A nanobody interface on a STAS/SEC14 domain-containing protein

The site on this STAS/SEC14 domain-containing protein from Motiliproteus poses a mixed chemical problem. Its helices and loops place tryptophans and other greasy side chains beside arginine, lysine and aspartate, so a binder must cover nonpolar surface while accommodating charge. The structures are predictions, and every effect on binding is a computed judgment of the modelled interface rather than a measurement.

Target sequence: MLMKLEQSSTGILGFLASGRLTDNDYKNFLIPAVKTAIDESGQVRLLFQLDGFRGWDIQAAWDDLIFGMEINRNVEKIAIVGDSRWEHWVARLVKALTHGEARHFSLDHVDDAWDWLED

Starting nanobody (VHH): QVQLQESGGGLVQAGGSLRLTCALSERNSGLVELGWFRQPPGKEREFVASLLVRSGSTHYTDSVKGRFTISRDNAENTLYLQMNSLKTEDTAVYYCAAWRLFGNLETDEFDYWGQGTQVTVSS

The predicted pose of the binder on its target:
Amino acid sequence: MLMKLEQSSTGILGFLASGRLTDNDYKNFLIPAVKTAIDESGQVRLLFQLDGFRGWDIQAAWDDLIFGMEINRNVEKIAIVGDSRWEHWVARLVKALTHGEARHFSLDHVDDAWDWLED
Amino acid sequence: QVQLQESGGGLVQAGGSLRLTCALSERNSGLVELGWFRQPPGKEREFVASLLVRSGSTHYTDSVKGRFTISRDNAENTLYLQMNSLKTEDTAVYYCAAWRLFGNLETDEFDYWGQGTQVTVSS
């Protein structure tokens, strides 16, 4: 499940991710929200706060969407807020990017994540 | 699932060359990094070389720099390791490996591994 966070602002989108992300969450919620923000601001910065997050239902479709989508061209910063397990996944994400940055923050440092996105 | 199959190993004299090939079962991908590892006789598996899929950046362990070249053919979905100026210490089983961005969260650094191909360098 994905939910947009109220702390979101122009060019900075926050999401709460819980349980498993479905194909529907990605295609019909996340992608349209990011595309709308890119259309409005040109570049975007994203925060994902993970709460009881268990991963993805359909991995191969997500791979094609991510590499074919705007994330490599129009996303400046990605903050992942979650437990230490997510540090390894963020390292993969950093290696996938040709533009922009990604960082991991622990759940008790959510404010640091928002501050970093505002720099 | 990504399946990996190495080939091109064999017996070669020191100073010789070999080219290893790794066929990947999946052409289109969320693959982030492709790599070669090796396991010398009686030793732990060790890193040899890697290639970042998106940027094309390559990385090598110090002992193979200038002698080995990692590359890939996107159209054939194939990873290569060109090994020149081979030394007896290059003798090992060579493995190709891959990461996916949305792969398993509970695995080691690489998600998928081949079965390996033997390279033996004689003096």

Numbering is sequential along each chain, not by an antibody scheme. All mutations are in the binder, and each step is made on, and compared with, the best design so far, called the template.

Step 1 changes G to F at position 30 in CDR1 and R to F at position 54 in CDR2, leaving predicted binding about the same. F30 packs against target D64, L65 and G68, where glycine only grazed D63. F54 keeps target A96 and adds N72, but loses the arginine's packing and backbone hydrogen bond at F67. The pose shifts, gains and losses may cancel, and the template stays.

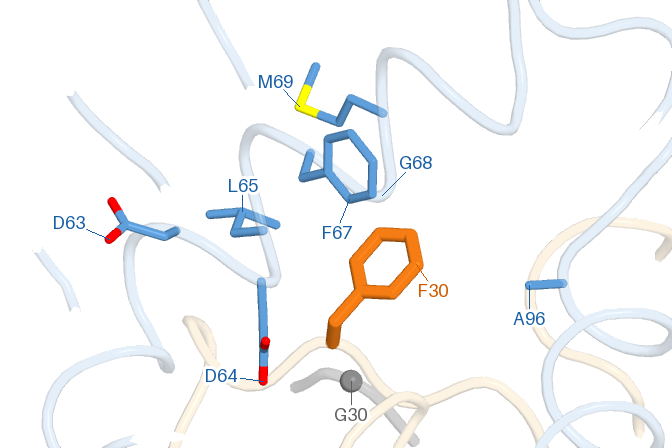
G to F at position 30 near target D64, L65 and G68, with the old side chain gray, the new one orange and target residues blue. In every panel, a dashed line is a polar contact in that particular model; some don't hold up in repeat predictions, and the text doesn't count them.

For step 2, N to G at position 104 in CDR3, the computed verdict is unfavorable. N104 forms a backbone hydrogen bond to target R92, while the variant has no reliable pose. Glycine could make the same bond, so added loop flexibility is a plausible cause. N104 is retained.

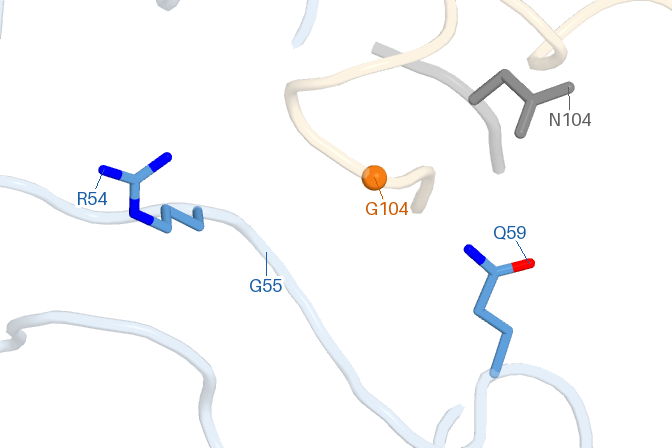
N to G at position 104, overlaid on the earlier pose, with target R54, G55 and Q59.

Step 3 combines E to Y at position 33 in CDR1 with S to T at position 55 in CDR2, and predicted affinity falls sharply. E33 forms a salt bridge with target K95, whereas S55 only brushes target T98. No dependable pose emerges, and the lost charge pair is the likelier cause. Both mutations are dropped.

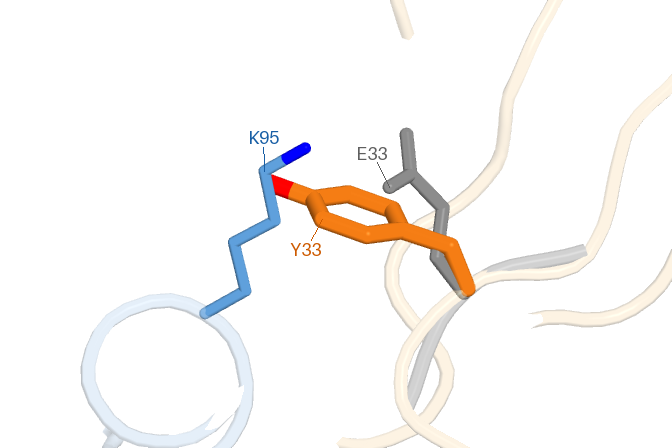
E to Y at position 33, overlaid on the earlier pose, with target K95.

Step 4, L to I at position 101 and L to H at position 105 in CDR3, is predicted to bind far more loosely. L101 lies against target W89, R92 and L93, and L105 against W56, W86 and W89. Branching near the backbone or added polarity could disturb this greasy patch, but the variant cannot be placed confidently. The template stands.

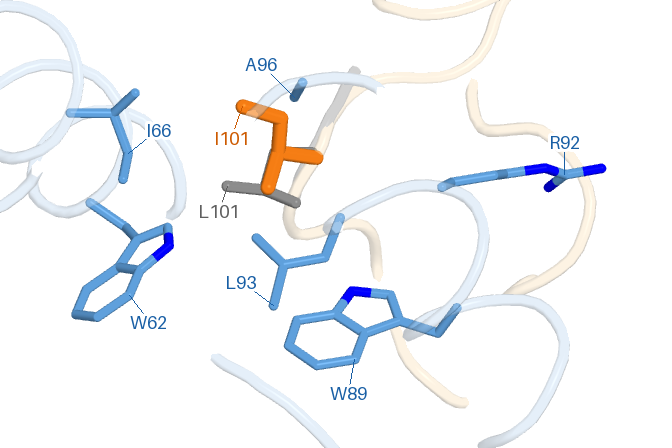
L to I at position 101, with target W89, R92, L93 and A96.

In step 5, W to L at position 99 in CDR3 greatly strengthens the predicted interaction. Both side chains pack on target R92, but binder F102 exchanges target W62 for Y26 and I58. The smaller residue may let the loop seat better. This variant becomes the template.

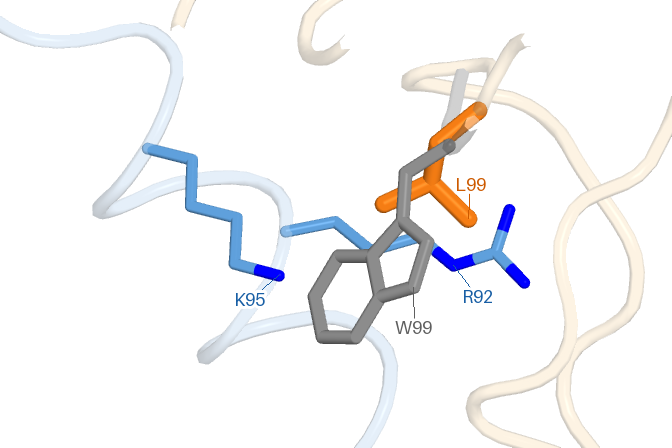
W to L at position 99, with target R92 and K95.

For step 6, G to S at position 103 and D to Q at position 111 in CDR3, the prediction is unfavorable. The backbone hydrogen bond at 103 moves from target W56 to R92, and neutral Q111 cannot keep the aspartate's salt bridge to R92. Binder L105 also leaves target W56. Either mutation could be responsible, and neither is kept.

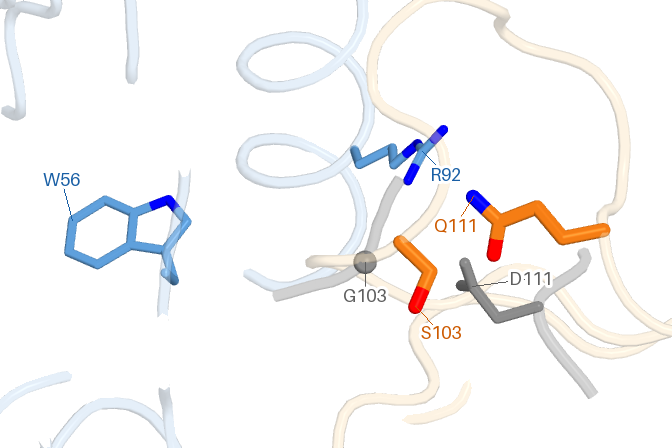
G to S at position 103 and D to Q at position 111, with target W56 and R92.

With step 7, N to M at position 28 in CDR1 and L to Y at position 101, modelled affinity drops steeply. In the template, N28 rests on target D64. The variant has no trustworthy pose, perhaps because tyrosine fits poorly where leucine meets target W89 and L93. It is set aside.

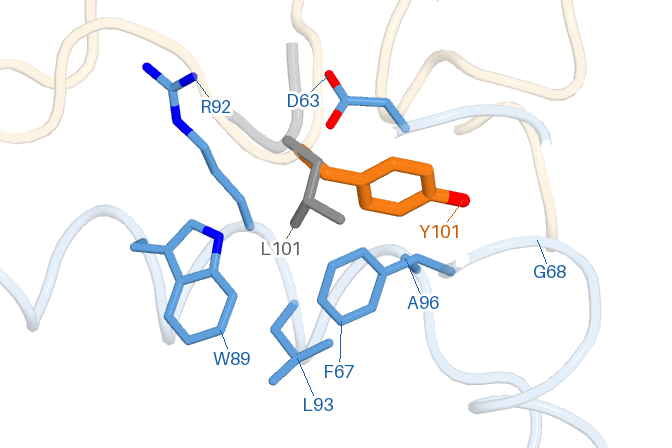
L to Y at position 101, with target F67, W89, R92 and L93.

Step 8, V to E at position 32 in CDR1 and E to W at position 106 in CDR3, is expected to bind much more loosely. It puts a charge where valine packs on target K95 and A96, and removes a salt bridge to target R85. Without a credible pose the effects cannot be separated. The template is unchanged.

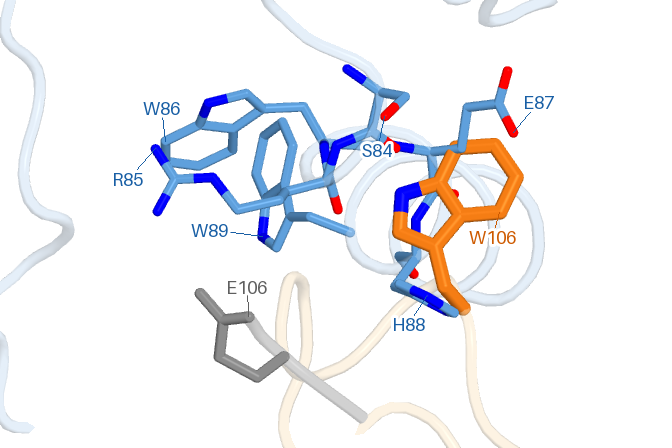
E to W at position 106, overlaid on the earlier pose, with target R85, W86 and W89.

In step 9, R to K at position 54 and G to R at position 103 weaken the predicted interaction. K54 keeps target A96 but loses G68. R103 gives up the backbone hydrogen bond to target W56 and merely skims R92, a like charge. Both replacements of G103 lose that bond, suggesting that the loop needs glycine there. Neither mutation is adopted.

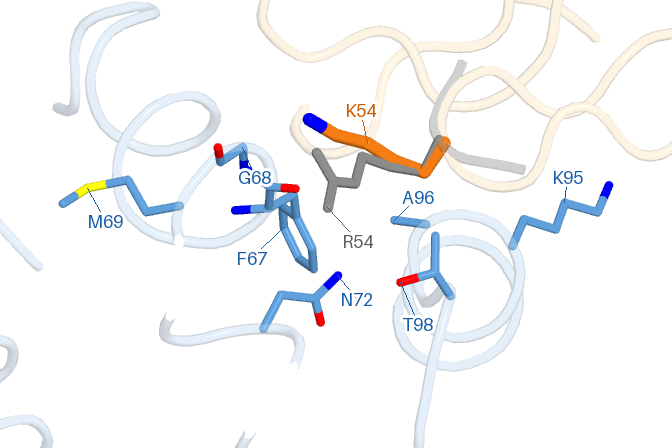
R to K at position 54, with target F67, G68 and A96.

For step 10, R to Y at position 54 and L to P at position 101, the computed verdict is strongly unfavorable. Y54 holds target A96 but not G68. P101 loses the leucine's packing and its backbone hydrogen bond to target W89. Proline is shorter and constrains the backbone, making it the likelier cause. The template stays.

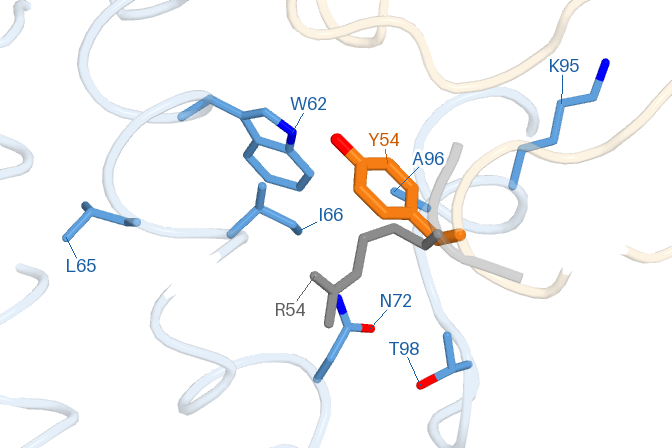
R to Y at position 54, with target N72, K95 and A96.

Step 11 pairs N to L at position 28 with F to M at position 102 in CDR3, and predicted affinity roughly matches the template. L28 lets go of target D64. M102 keeps target W56 and W89, trades Y26 and I58 for Q59 and W62, and loses a backbone hydrogen bond to W56. Flexible methionine seems an adequate substitute for the ring, but the pair is not carried forward.

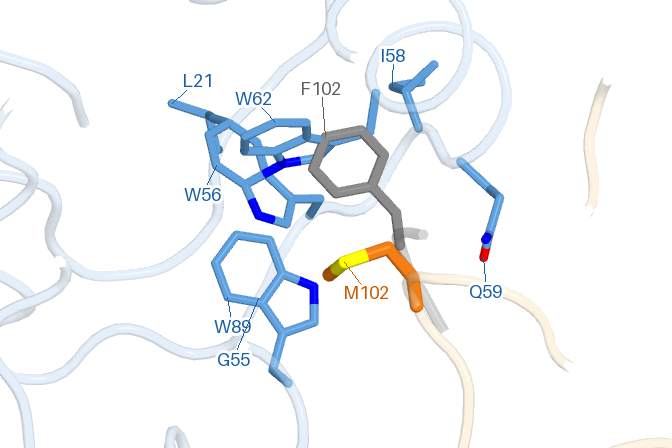
F to M at position 102, with target W56, Q59, W62 and W89.

Step 12, S to N at position 55 and F to L at position 102, is predicted to bind more loosely. N55 makes no lasting contact. L102 keeps target W56 and W89 but trades Y26 and I58 for A61 and D64. The pose shifts and binder L101 stops packing on target W89, so leucine may be too short at 102. Both mutations are dropped.

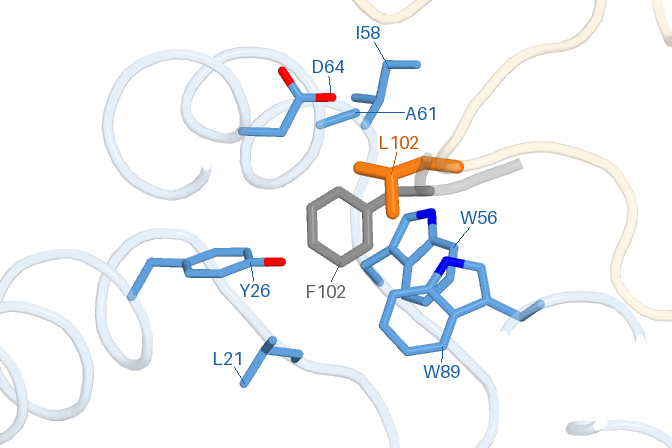
F to L at position 102, with target W56, A61, D64 and W89.

In step 13, R to Y at position 54 and L to Y at position 105 strengthen the predicted interaction. Y54 again touches only target A96, which supports blaming proline in step 10. Y105 keeps target W56, W86 and W89, and binder E106 gains packing on R85. An aromatic ring plausibly suits the tryptophans, although its effect is not isolated. Both mutations enter the template.

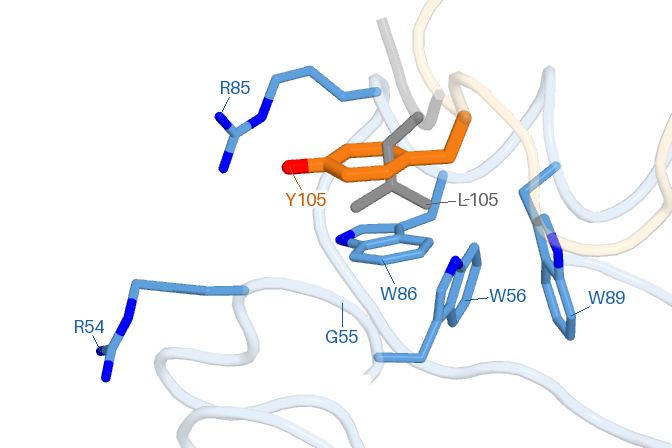
L to Y at position 105, with target W56, W86 and W89.

For step 14, V to I at position 32 and E to F at position 106, the prediction is favorable. I32 keeps target A96 and moves from K95 to R92. F106 gives up the salt bridge but packs on target R85 and W86, so nonpolar contact apparently can replace that charge pair. Binder L101 gains target A96, and Y105 hydrogen-bonds to the W56 backbone as F102 loses its bond to that residue. Both mutations are carried forward.

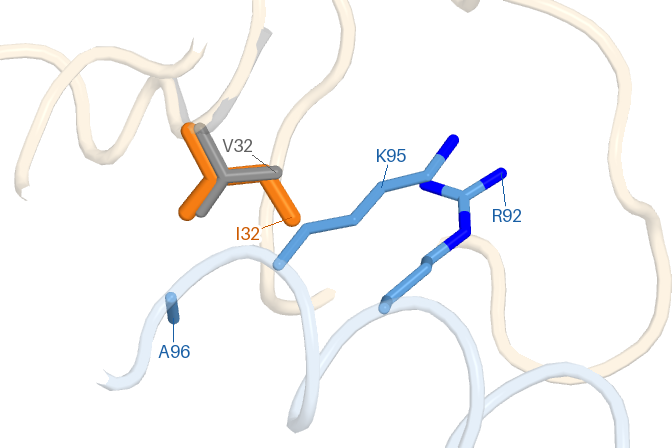
V to I at position 32, with target R92, K95 and A96.

With step 15, L to K at position 101, modelled affinity falls sharply. Leucine now sits among target F67, R92, L93 and A96, and the variant has no reliable pose. Lysine would probably bury a positive charge beside an arginine. L101 is retained.

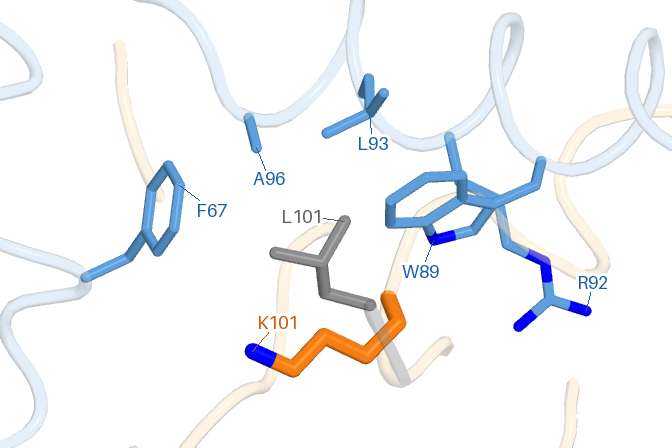
L to K at position 101, overlaid on the earlier pose, with target F67, R92, L93 and A96.

Step 16, Y to I at position 54 and Y to R at position 105, is expected to bind far more loosely. I54 adds target F67 and T98 to A96. R105 only grazes target R92, losing the tyrosine's packing on G55, W86 and W89 and its hydrogen bonds to W56 and W89. That loss probably dominates, and the template stands.

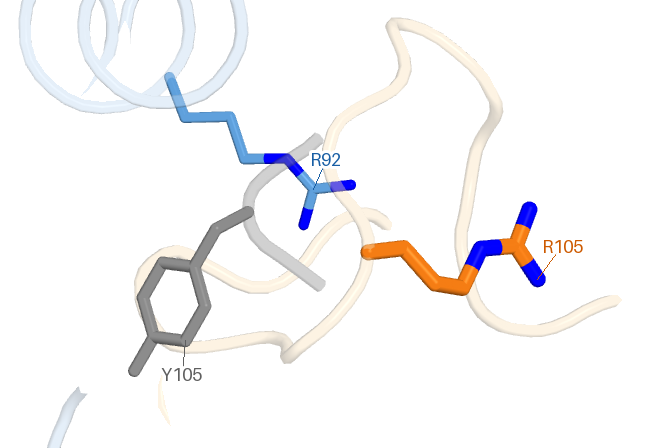
Y to R at position 105, with the old binder overlaid on the new pose, near target R92.

In step 17, S to D at position 29 in CDR1 weakens the predicted interaction. Serine brushes target A60, whereas aspartate packs on A61, and binder D108 stops packing on target H88. These small changes do not clearly explain the result. S29 stays.

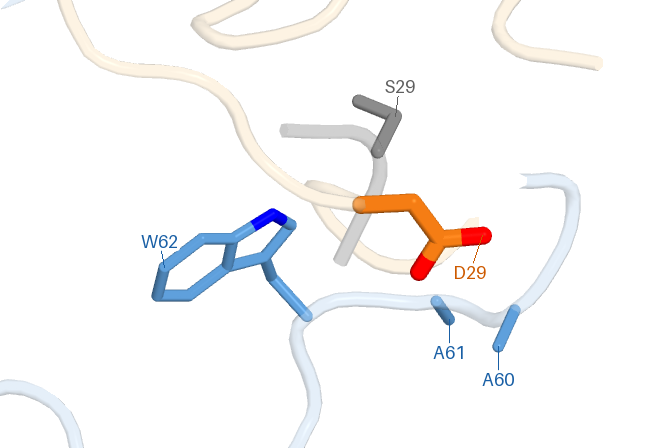
S to D at position 29, with target A60, A61 and W62.

For step 18, Y to R at position 54 and F to I at position 102, the computed verdict is strongly unfavorable. R54 adds target F67, but I102 leaves target W56, I58 and W89 for D63. The pose shifts, and binder Y105 loses its hydrogen bond to W56. Earlier templates tolerate R54, so isoleucine is the likelier cause. Neither mutation is kept.

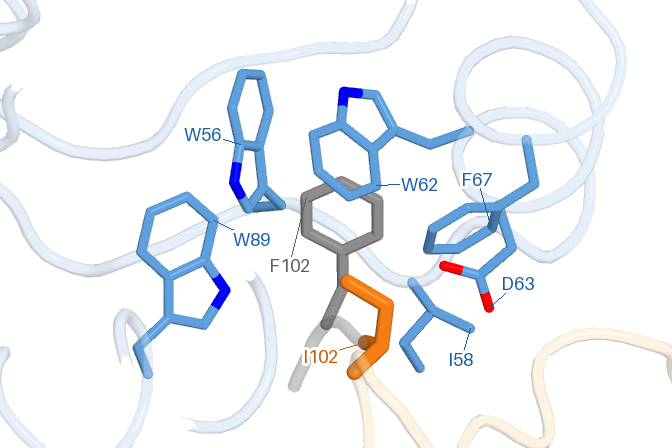
F to I at position 102, with target W56, I58, D63 and W89.

The best design is that of step 14, carrying I32, Y54, L99, Y105 and F106. Its interface is modelled with confidence, and it is predicted to bind far better than the start.

Final sequence: QVQLQESGGGLVQAGGSLRLTCALSERNSGLIELGWFRQPPGKEREFVASLLVYSGSTHYTDSVKGRFTISRDNAENTLYLQMNSLKTEDTAVYYCAALRLFGNYFTDEFDYWGQGTQVTVSS

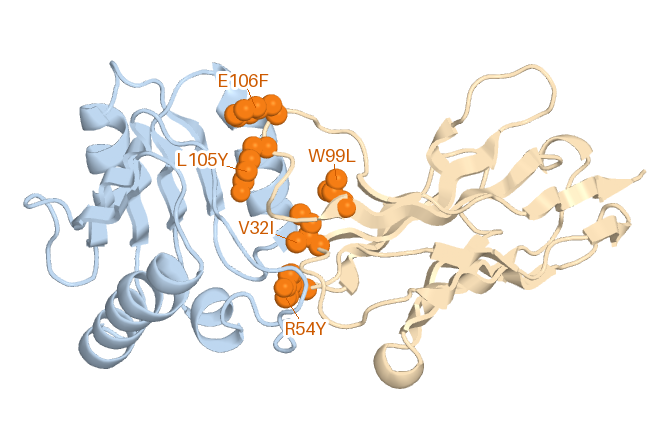
The final complex, with the target pale blue, the binder pale orange and side chains that differ from the start as orange spheres.

The predictions favor a nonpolar CDR3 laid across target W56, W86 and W89. That means leucine at binder position 101, phenylalanine or perhaps methionine at 102, tyrosine at 105 and phenylalanine at 106, with leucine rather than tryptophan at 99. G103 and N104 appear to preserve the shape of this loop, whose backbone hydrogen-bonds to target R92. Around it, the favored arrangement has binder E33 paired with target K95, binder D111 paired with target R92, and binder I32 and Y54 on target A96.

The predictions argue against lysine at 101, glycine at 104 and aspartate at 29, each tested alone. Paired mutations also caution, less certainly, against other replacements of L101, branched aliphatic residues at 102, histidine or arginine at 105, any side chain at 103, glutamate at 32, and removal of the acids at 33 and 111.